Substitutions in an antibody Fv against a MIP18 family-like protein

The target is a MIP18 family-like domain-containing protein from Chloroflexota: MSMAEMSDRERLIRESLREVVDPEIGLDVIALGLVEEVNFQDDQDQIEIKMLLTTPFCPYAPWMVQQVREKAAESEPGQGKTVEVEVLPKPWDPTMMEDPSLLGFGTGGW

The starting Fv, numbered sequentially along each chain, is: VH: QVQLVQSGAEVKKPGASVKVSCKAFGYTFNFGVIHWVRQAPGQGLEWVGWIDAGGTITKYAQKFQGRVTMTRDTSISTAYMELSRLRSDDTAVYYCARRLGAFNPDSSMVWGQGTMVTVSS VL: DIQMTQSPSSVSASVGDRVTIACRASQDIDNYLNWYQQRPGKAPQLLIYAASNLASGVPSRFSGSGSGTDFTLTINSLQPEDFATYYCQQYYDFILTFGGGTKLEIK

Predicted complex (target, then binder):
Amino acid sequence: MSMAEMSDRERLIRESLREVVDPEIGLDVIALGLVEEVNFQDDQDQIEIKMLLTTPFCPYAPWMVQQVREKAAESEPGQGKTVEVEVLPKPWDPTMMEDPSLLGFGTGGW
Amino acid sequence: QVQLVQSGAEVKKPGASVKVSCKAFGYTFNFGVIHWVRQAPGQGLEWVGWIDAGGTITKYAQKFQGRVTMTRDTSISTAYMELSRLRSDDTAVYYCARRLGAFNPDSSMVWGQGTMVTVSS
Amino acid sequence: DIQMTQSPSSVSASVGDRVTIACRASQDIDNYLNWYQQRPGKAPQLLIYAASNLASGVPSRFSGSGSGTDFTLTINSLQPEDFATYYCQQYYDFILTFGGGTKLEIK
Repeated sequence: MSMAEMSDRERLIRESLREVVDPEIGLDVIALGLVEEVNFQDDQDQIEIKMLLTTPFCPYAPWMVQQVREKAAESEPGQGKTVEVEVLPKPWDPTMMEDPSLLGFGTGGW
Repeated sequence: QVQLVQSGAEVKKPGASVKVSCKAFGYTFNFGVIHWVRQAPGQGLEWVGWIDAGGTITKYAQKFQGRVTMTRDTSISTAYMELSRLRSDDTAVYYCARRLGAFNPDSSMVWGQGTMVTVSS
Repeated sequence: DIQMTQSPSSVSASVGDRVTIACRASQDIDNYLNWYQQRPGKAPQLLIYAASNLASGVPSRFSGSGSGTDFTLTINSLQPEDFATYYCQQYYDFILTFGGGTKLEIK
């Protein structure tokens, strides 16, 4: 999803989530393209975040999920909201990254 | 192919510090969390902590908070664990370990050979 | 911290037997549980991740099951090389914990 198609509050959530770094890769969850959806359920004072992992059954998933929850809740749009995070079973692909070349994808050298 | 090679055995007195190194061979060290796990003689495994790939995020078991520092130097593919204010019940084999592949679906681990740290007066 | 309780602390069994080892978490940890095998004098090796998935190179006679608080490692058709100590380990929170271990002795 391009930044031009995104609401201001979703953009602020995603910017806050750049503080969440995948501890194995050393890149943030936005750079890796791990955040699929940010849904605002205003009737319930809730934000729903749907995310991926670079591998199924990542052993650091609970830590990353907690970091995503906390950072979204600390953002301006997250004030007063309950943040729920769902890990999707959809496989991650390097083309979901903002810049796949940071890990050597798309250069033929991986 | 991937190997973790640890520094040699240490004998220390109570109150001293020890710094154990863990050098990685056969892959890019920049990817991967490094765990430290210890095992006292005849006892079970005890997790000490982990350090992230970038070397900026650490998590330590509560009993080691304030006494352990984990660092890494990616230029020489080496992680370190330093434990201070040693006491006799810190006597153990200390292991470093990491997952084999960050993008692999399984969680296969590579372990160092272990470093015996003996604390005795 | 999340406490992990293993039972039994030791078990003796014969080659060909089916052995089960239990691990209980002090709170719901979903499926965030690993099983390790440690042979005498060796570093531990991962057997099972996410409660039920075999790590690479692990024989199919090993299996894991459970979720929430109760987990089981099963060895079908026990082999002589399975003589080892087995540990469960949770990774649900920021601080990881191991169970106390189960020593498996082959008769």

All structures here, and all verdicts on whether binding rises, falls or holds, are computed rather than measured.

The first candidate combines K to Y at heavy-chain position 59, which lies against target W63, with A to T at heavy-chain position 102, which touches target E24. Is predicted binding enhanced? No, it is essentially unaltered, and the starting design remains the baseline. The tyrosine adds a hydrogen bond to W63, while the threonine hydrogen-bonds to target E24 and T54 and reaches I25. Heavy-chain F103 loses its contact with T54, however, and the new bonds may only repay the cost of displacing water.

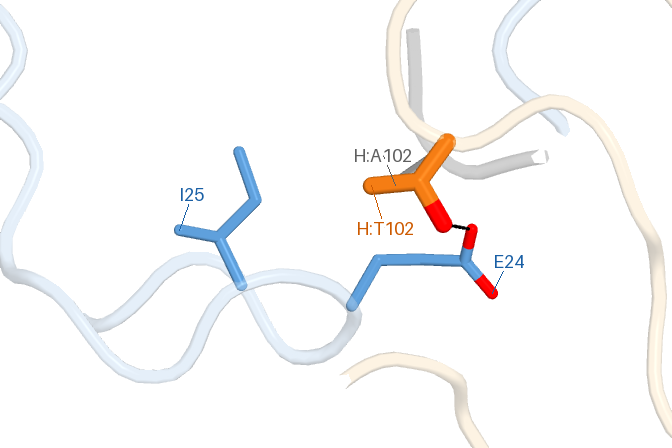
A to T at heavy-chain position 102 beside target E24 and I25, with the old side chain gray, the new one orange and target residues blue. The close-ups each come from a single predicted structure, whose polar contacts are dashed; the text follows the consensus of the predictions, so the two can differ.

Light-chain N31 only grazes target F57. If the budget covers only improvements, does N to I at position 31 qualify? It doesn't; predicted binding is flat. Isoleucine settles against the F57 ring, but this extra nonpolar contact apparently adds little.

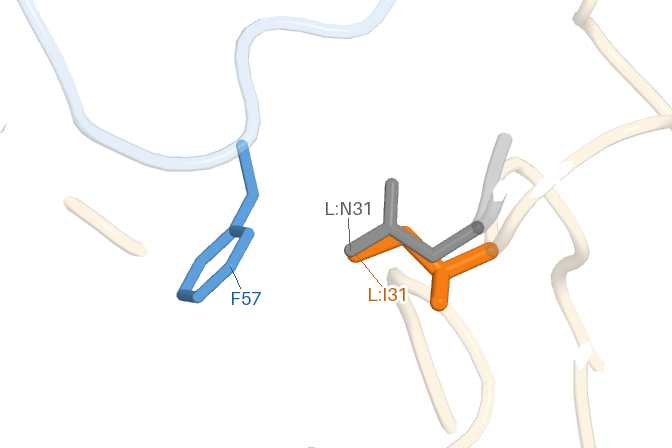
N to I at light-chain position 31, with target F57.

Heavy-chain F103, in CDR-H3, nestles among target I25, T54, W92 and L103. What does F to R at position 103 do to affinity? It lowers predicted affinity sharply, and no reliable bound arrangement emerges. This largely hydrophobic patch probably cannot accommodate a charge in place of an aromatic ring.

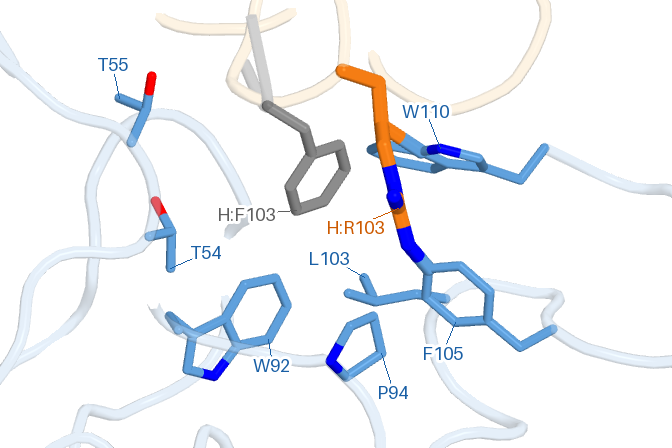
F to R at heavy-chain position 103, with target T54, W92, L103 and F105.

In the light chain, N to D at position 31, on the fringe of target F57, comes with F to R at position 94, which rests on target W63 and Q66. Is binding enhanced? No, it is predicted to be greatly diminished. The complex cannot be modelled with confidence. Placing charges beside aromatic residues may be costly, but neither substitution can be blamed separately.

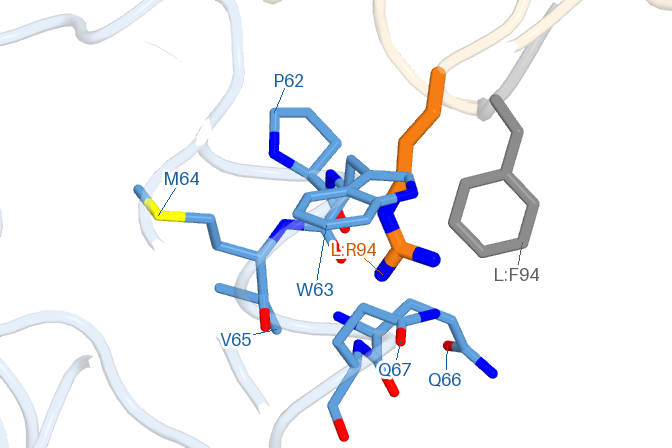
F to R at light-chain position 94, overlaid on the earlier design's pose, with target P62, W63 and Q66.

Heavy-chain H35 touches and hydrogen-bonds to target Y60, and heavy-chain K59 contacts target W63. Does H to Y at position 35, with K to L at position 59, earn a place? It doesn't; computed binding falls steeply, leaving no trustworthy pose. The larger tyrosine may crowd Y60, although the leucine could also contribute.

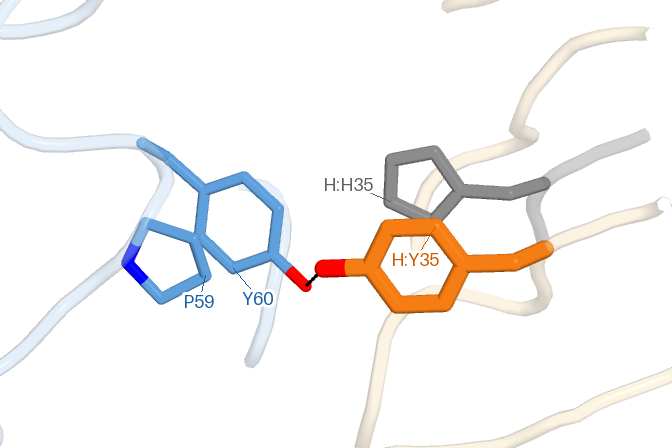
H to Y at heavy-chain position 35, with target P59 and Y60.

Heavy-chain A102 touches target E24, while light-chain L96 has no consistent target contact. What do A to P at position 102 and L to R at position 96 do to affinity? They raise predicted affinity greatly, and both enter the baseline. The proline meets target I25 as well as E24, and the arginine lies against target Y60 and hydrogen-bonds to the P59 backbone. Light-chain F94 loses contact with target Q66. Proline may stiffen CDR-H3 while arginine spans a gap that leucine cannot, but the gain belongs to the pair.

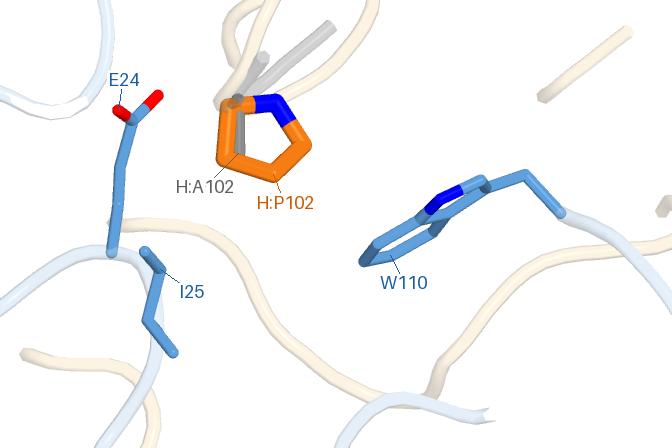
A to P at heavy-chain position 102, with target E24, I25 and W110.

Heavy-chain S107 just brushes target F57 and P59. Is binding enhanced by S to L at position 107? Yes, modelled binding is enhanced, and the leucine is carried forward. It packs against P59, whose nonpolar ring probably suits a longer hydrocarbon side chain better than a small hydroxyl.

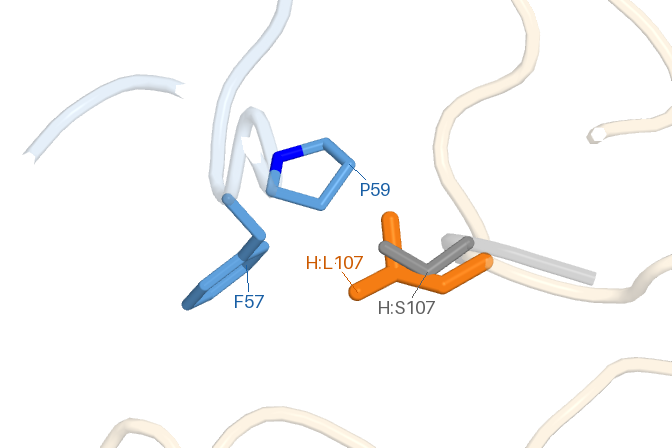
S to L at heavy-chain position 107, with target F57 and P59.

Heavy-chain R99 forms a salt bridge with target E24 and leans on P59. Is R to Y at position 99 worth paying for? It isn't; predicted binding drops heavily. Tyrosine contacts target P59 and Y60, and heavy-chain V33 gains a backbone hydrogen bond to E24, but these seem a poor exchange for the charge pair.

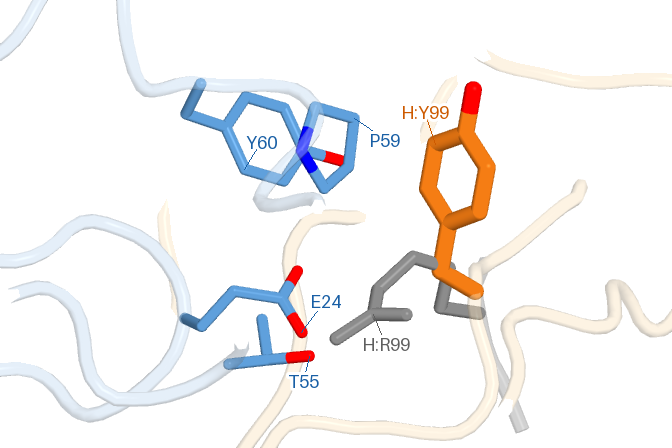
R to Y at heavy-chain position 99, with target E24, P59 and Y60.

Heavy-chain V33 sits against target P23, E24 and Y60. What does V to I at position 33 do to affinity? It lowers computed affinity by a wide margin. Isoleucine touches the same residues, so the contacts do not explain the loss. The space may simply be too tight for another carbon.

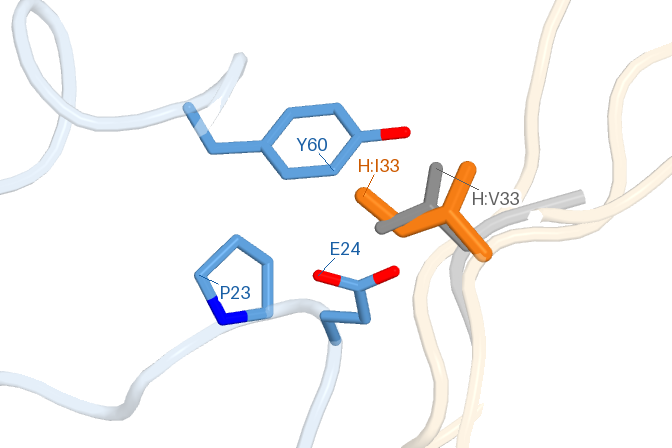
V to I at heavy-chain position 33, with target P23, E24 and Y60.

The backbone of heavy-chain A53 hydrogen-bonds to that of target P23. Does A to S at position 53 enhance binding? No, the prediction is essentially unaltered, and alanine stays. Serine keeps that bond and adds others to the backbone of target P23 and G26, perhaps gaining no more than its hydroxyl gives up with water.

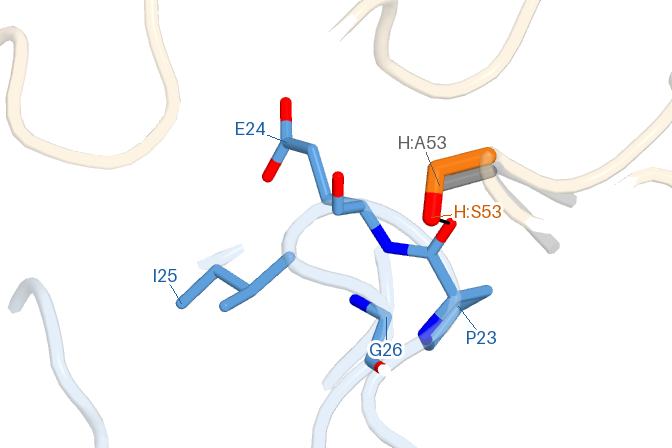
A to S at heavy-chain position 53, with target P23 through G26.

Light-chain F94 now rests on target W63. With room only for improvements, does F to P at position 94 qualify? It qualifies; predicted binding goes up, and the proline joins the baseline. The W63 contact persists, and heavy-chain W50 gains one with target Y60. Proline may hold CDR-L3 in a favorable shape while still offering a nonpolar face.

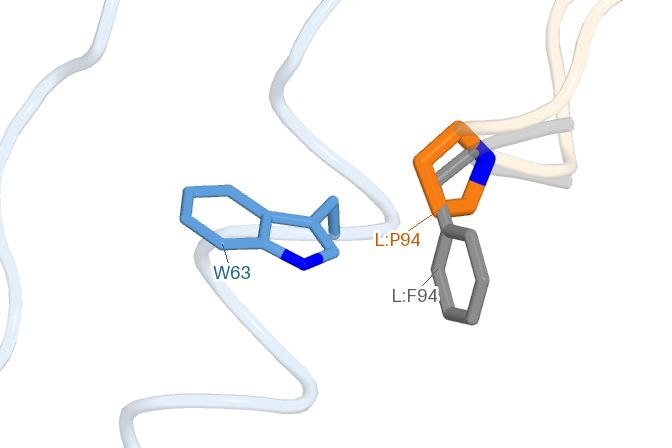
F to P at light-chain position 94, with target W63.

Heavy-chain V33 contacts target P23, E24 and Y60, whereas light-chain I95 makes no lasting contact. How do V to T at position 33 and I to S at position 95 affect affinity? They lower it in the model. Threonine stays against Y60 and hydrogen-bonds to it and to the P23 backbone, but gives up valine's packing with P23 and E24. The site may prefer a nonpolar group, though the serine could act indirectly on its own loop.

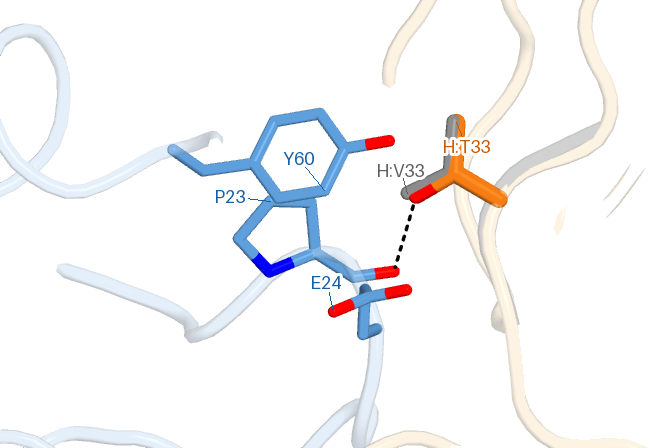
V to T at heavy-chain position 33, with target P23, E24 and Y60.

Light-chain R96 bonds to the backbone of target P59 and lies along Y60. Is binding enhanced by R to P at position 96? No, predicted binding is much diminished. Proline makes no stable contact, and other contacts vanish too: heavy-chain W50 with target Y60, heavy-chain A53 with target E24, and light-chain Y92 with target P62. The arginine thus appears to support the interface beyond its own partners.

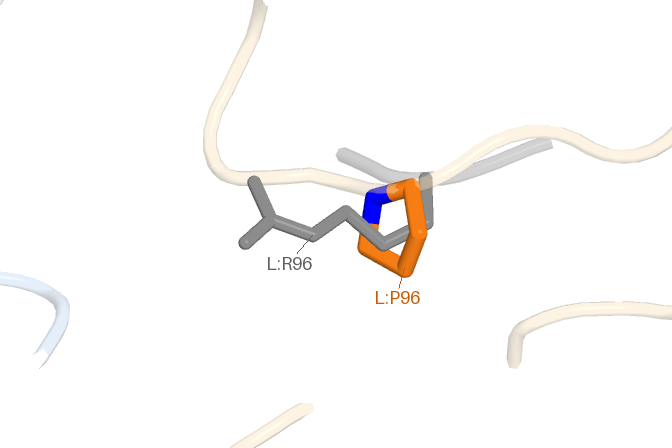
R to P at light-chain position 96, with the old binder overlaid on the new pose and no target residue near enough to draw.

Heavy-chain P102 presses against target E24 and I25. Does P to G at position 102 merit a share of the budget? It doesn't; expected binding goes far down. Glycine loses those contacts, the binder shifts on the target, and light-chain Y92 parts from target P62. Both the missing ring surface and a looser loop are plausible causes.

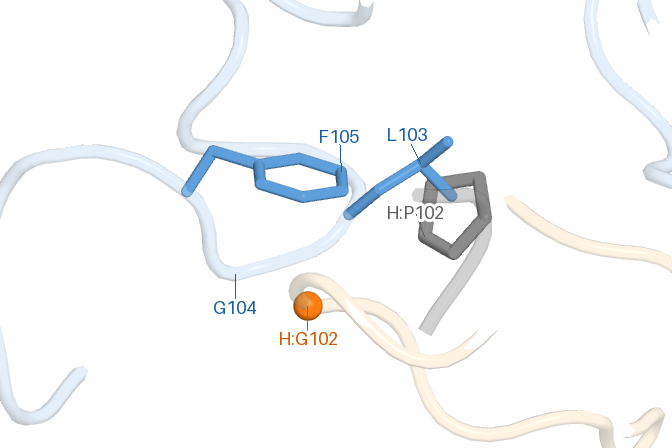
P to G at heavy-chain position 102, with the old binder overlaid on the new pose, near target L103, G104 and F105.

Heavy-chain G32 shares a backbone hydrogen bond with target E24, and its neighbor V33 touches target P23, E24 and Y60. What do G to R at position 32 and V to H at position 33 do to affinity? They lower predicted affinity severely. Histidine keeps valine's partners and hydrogen-bonds to Y60 and the P23 backbone, but arginine loses the E24 bond. Heavy-chain A53 and I57 also lose their packing with target E24 and W63, respectively, although light-chain Y32 gains target A61. The added bulk probably disturbs the seating of CDR-H1.

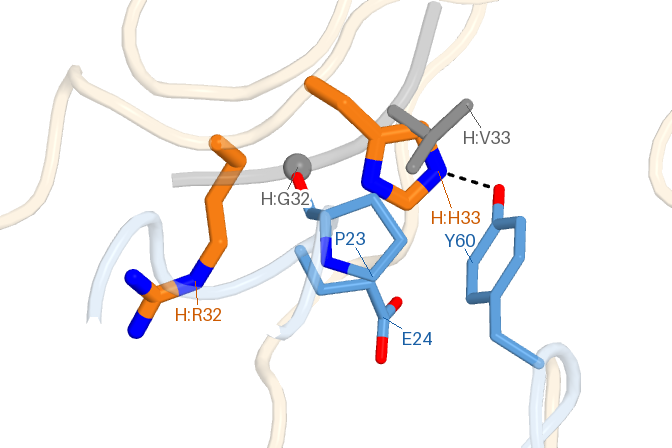
G to R at heavy-chain position 32 and V to H at position 33, with target P23, E24 and Y60.

Heavy-chain A53 bonds to the backbone of target P23 and touches E24, while heavy-chain V33 contacts both of these and target Y60. Is binding enhanced by V to A at position 33 with A to G at position 53? No, computed binding is greatly diminished. The new alanine retains only Y60, and glycine keeps the backbone bond but loses E24. Heavy-chain I57 picks up target V21, which seems too little to offset the thinner packing.

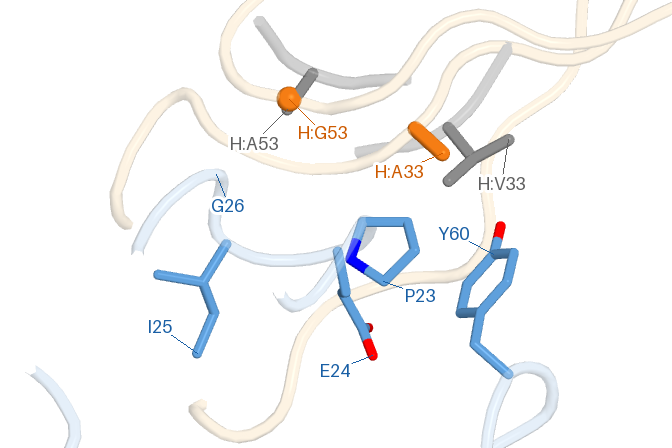
V to A at heavy-chain position 33 and A to G at position 53, with target P23, E24 and Y60.

Heavy-chain F31 lies on target L103. Does F to Y at position 31 qualify as an improvement? It doesn't; predicted binding is flat, so phenylalanine stays. Tyrosine touches target I25 as well as L103, and either aromatic ring appears to serve.

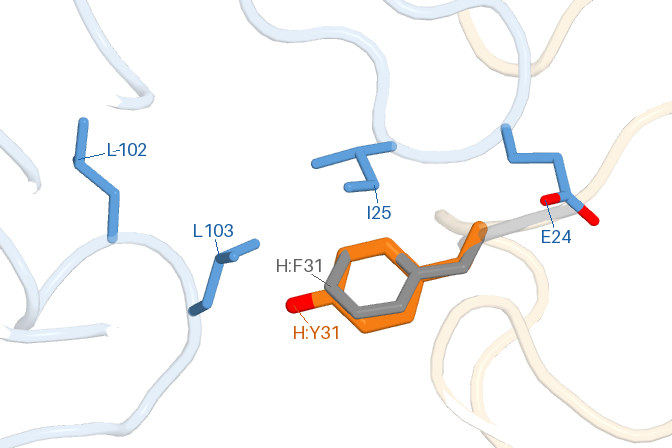
F to Y at heavy-chain position 31, with target I25 and L103.

Heavy-chain D52 contacts target P23, and heavy-chain R99 pairs with target E24 while touching P59. What do D to W at position 52 and R to Y at position 99 do to affinity? They lower modelled affinity drastically, and the pose is too uncertain to assign contacts. The tyrosine is already very damaging alone, so the lost salt bridge may suffice as an explanation, and the tryptophan's effect is unknown.

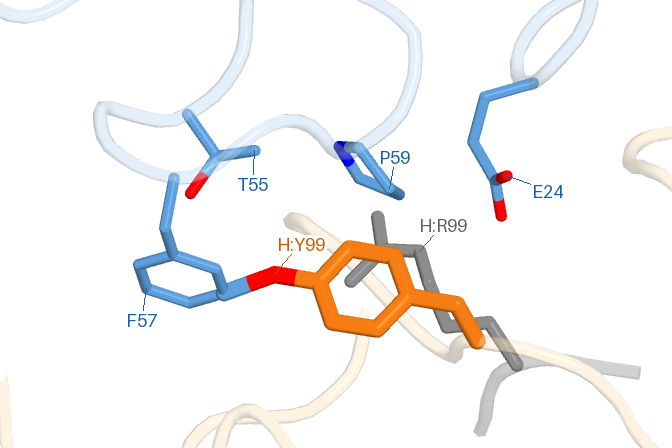
R to Y at heavy-chain position 99, with target E24, T55, F57 and P59.

The best design overall carries A to P at position 102 and S to L at position 107 in the heavy chain, with F to P at position 94 and L to R at position 96 in the light chain. It is predicted to bind far better than the start, through a confidently modelled interface: VH: QVQLVQSGAEVKKPGASVKVSCKAFGYTFNFGVIHWVRQAPGQGLEWVGWIDAGGTITKYAQKFQGRVTMTRDTSISTAYMELSRLRSDDTAVYYCARRLGPFNPDLSMVWGQGTMVTVSS VL: DIQMTQSPSSVSASVGDRVTIACRASQDIDNYLNWYQQRPGKAPQLLIYAASNLASGVPSRFSGSGSGTDFTLTINSLQPEDFATYYCQQYYDPIRTFGGGTKLEIK

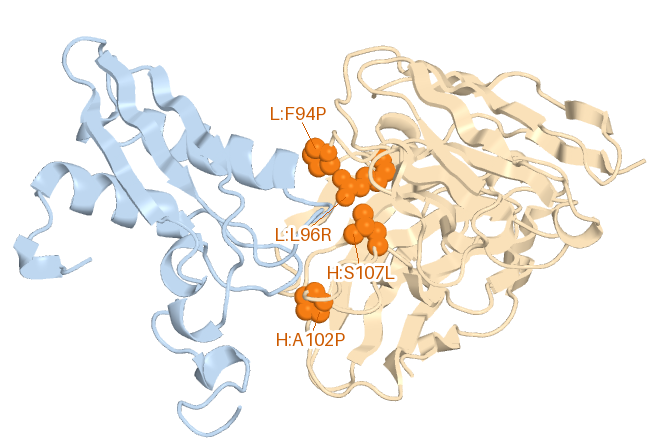
The whole final complex, with the target pale blue, the binder pale orange and side chains that differ from the start as orange spheres.

At the target's P23 to I25 loop, the predictions favor a positive partner for E24 in heavy-chain R99, a compact nonpolar valine at heavy-chain position 33, and proline at heavy-chain position 102, along with backbone hydrogen bonds from heavy-chain G32 and A53. The adjoining hydrophobic patch around target W92 suits the aromatic ring of heavy-chain F103. From target F57 to W63, they favor the nonpolar surfaces of heavy-chain L107 and light-chain P94, with light-chain R96 reaching the P59 backbone and heavy-chain H35 bonding to Y60.

The predictions argue against removing either arginine, putting a charge at heavy-chain position 103, resizing heavy-chain V33 or placing glycine at heavy-chain position 102. Extra hydrogen bonds do not by themselves promise a predicted gain, especially where they replace close packing.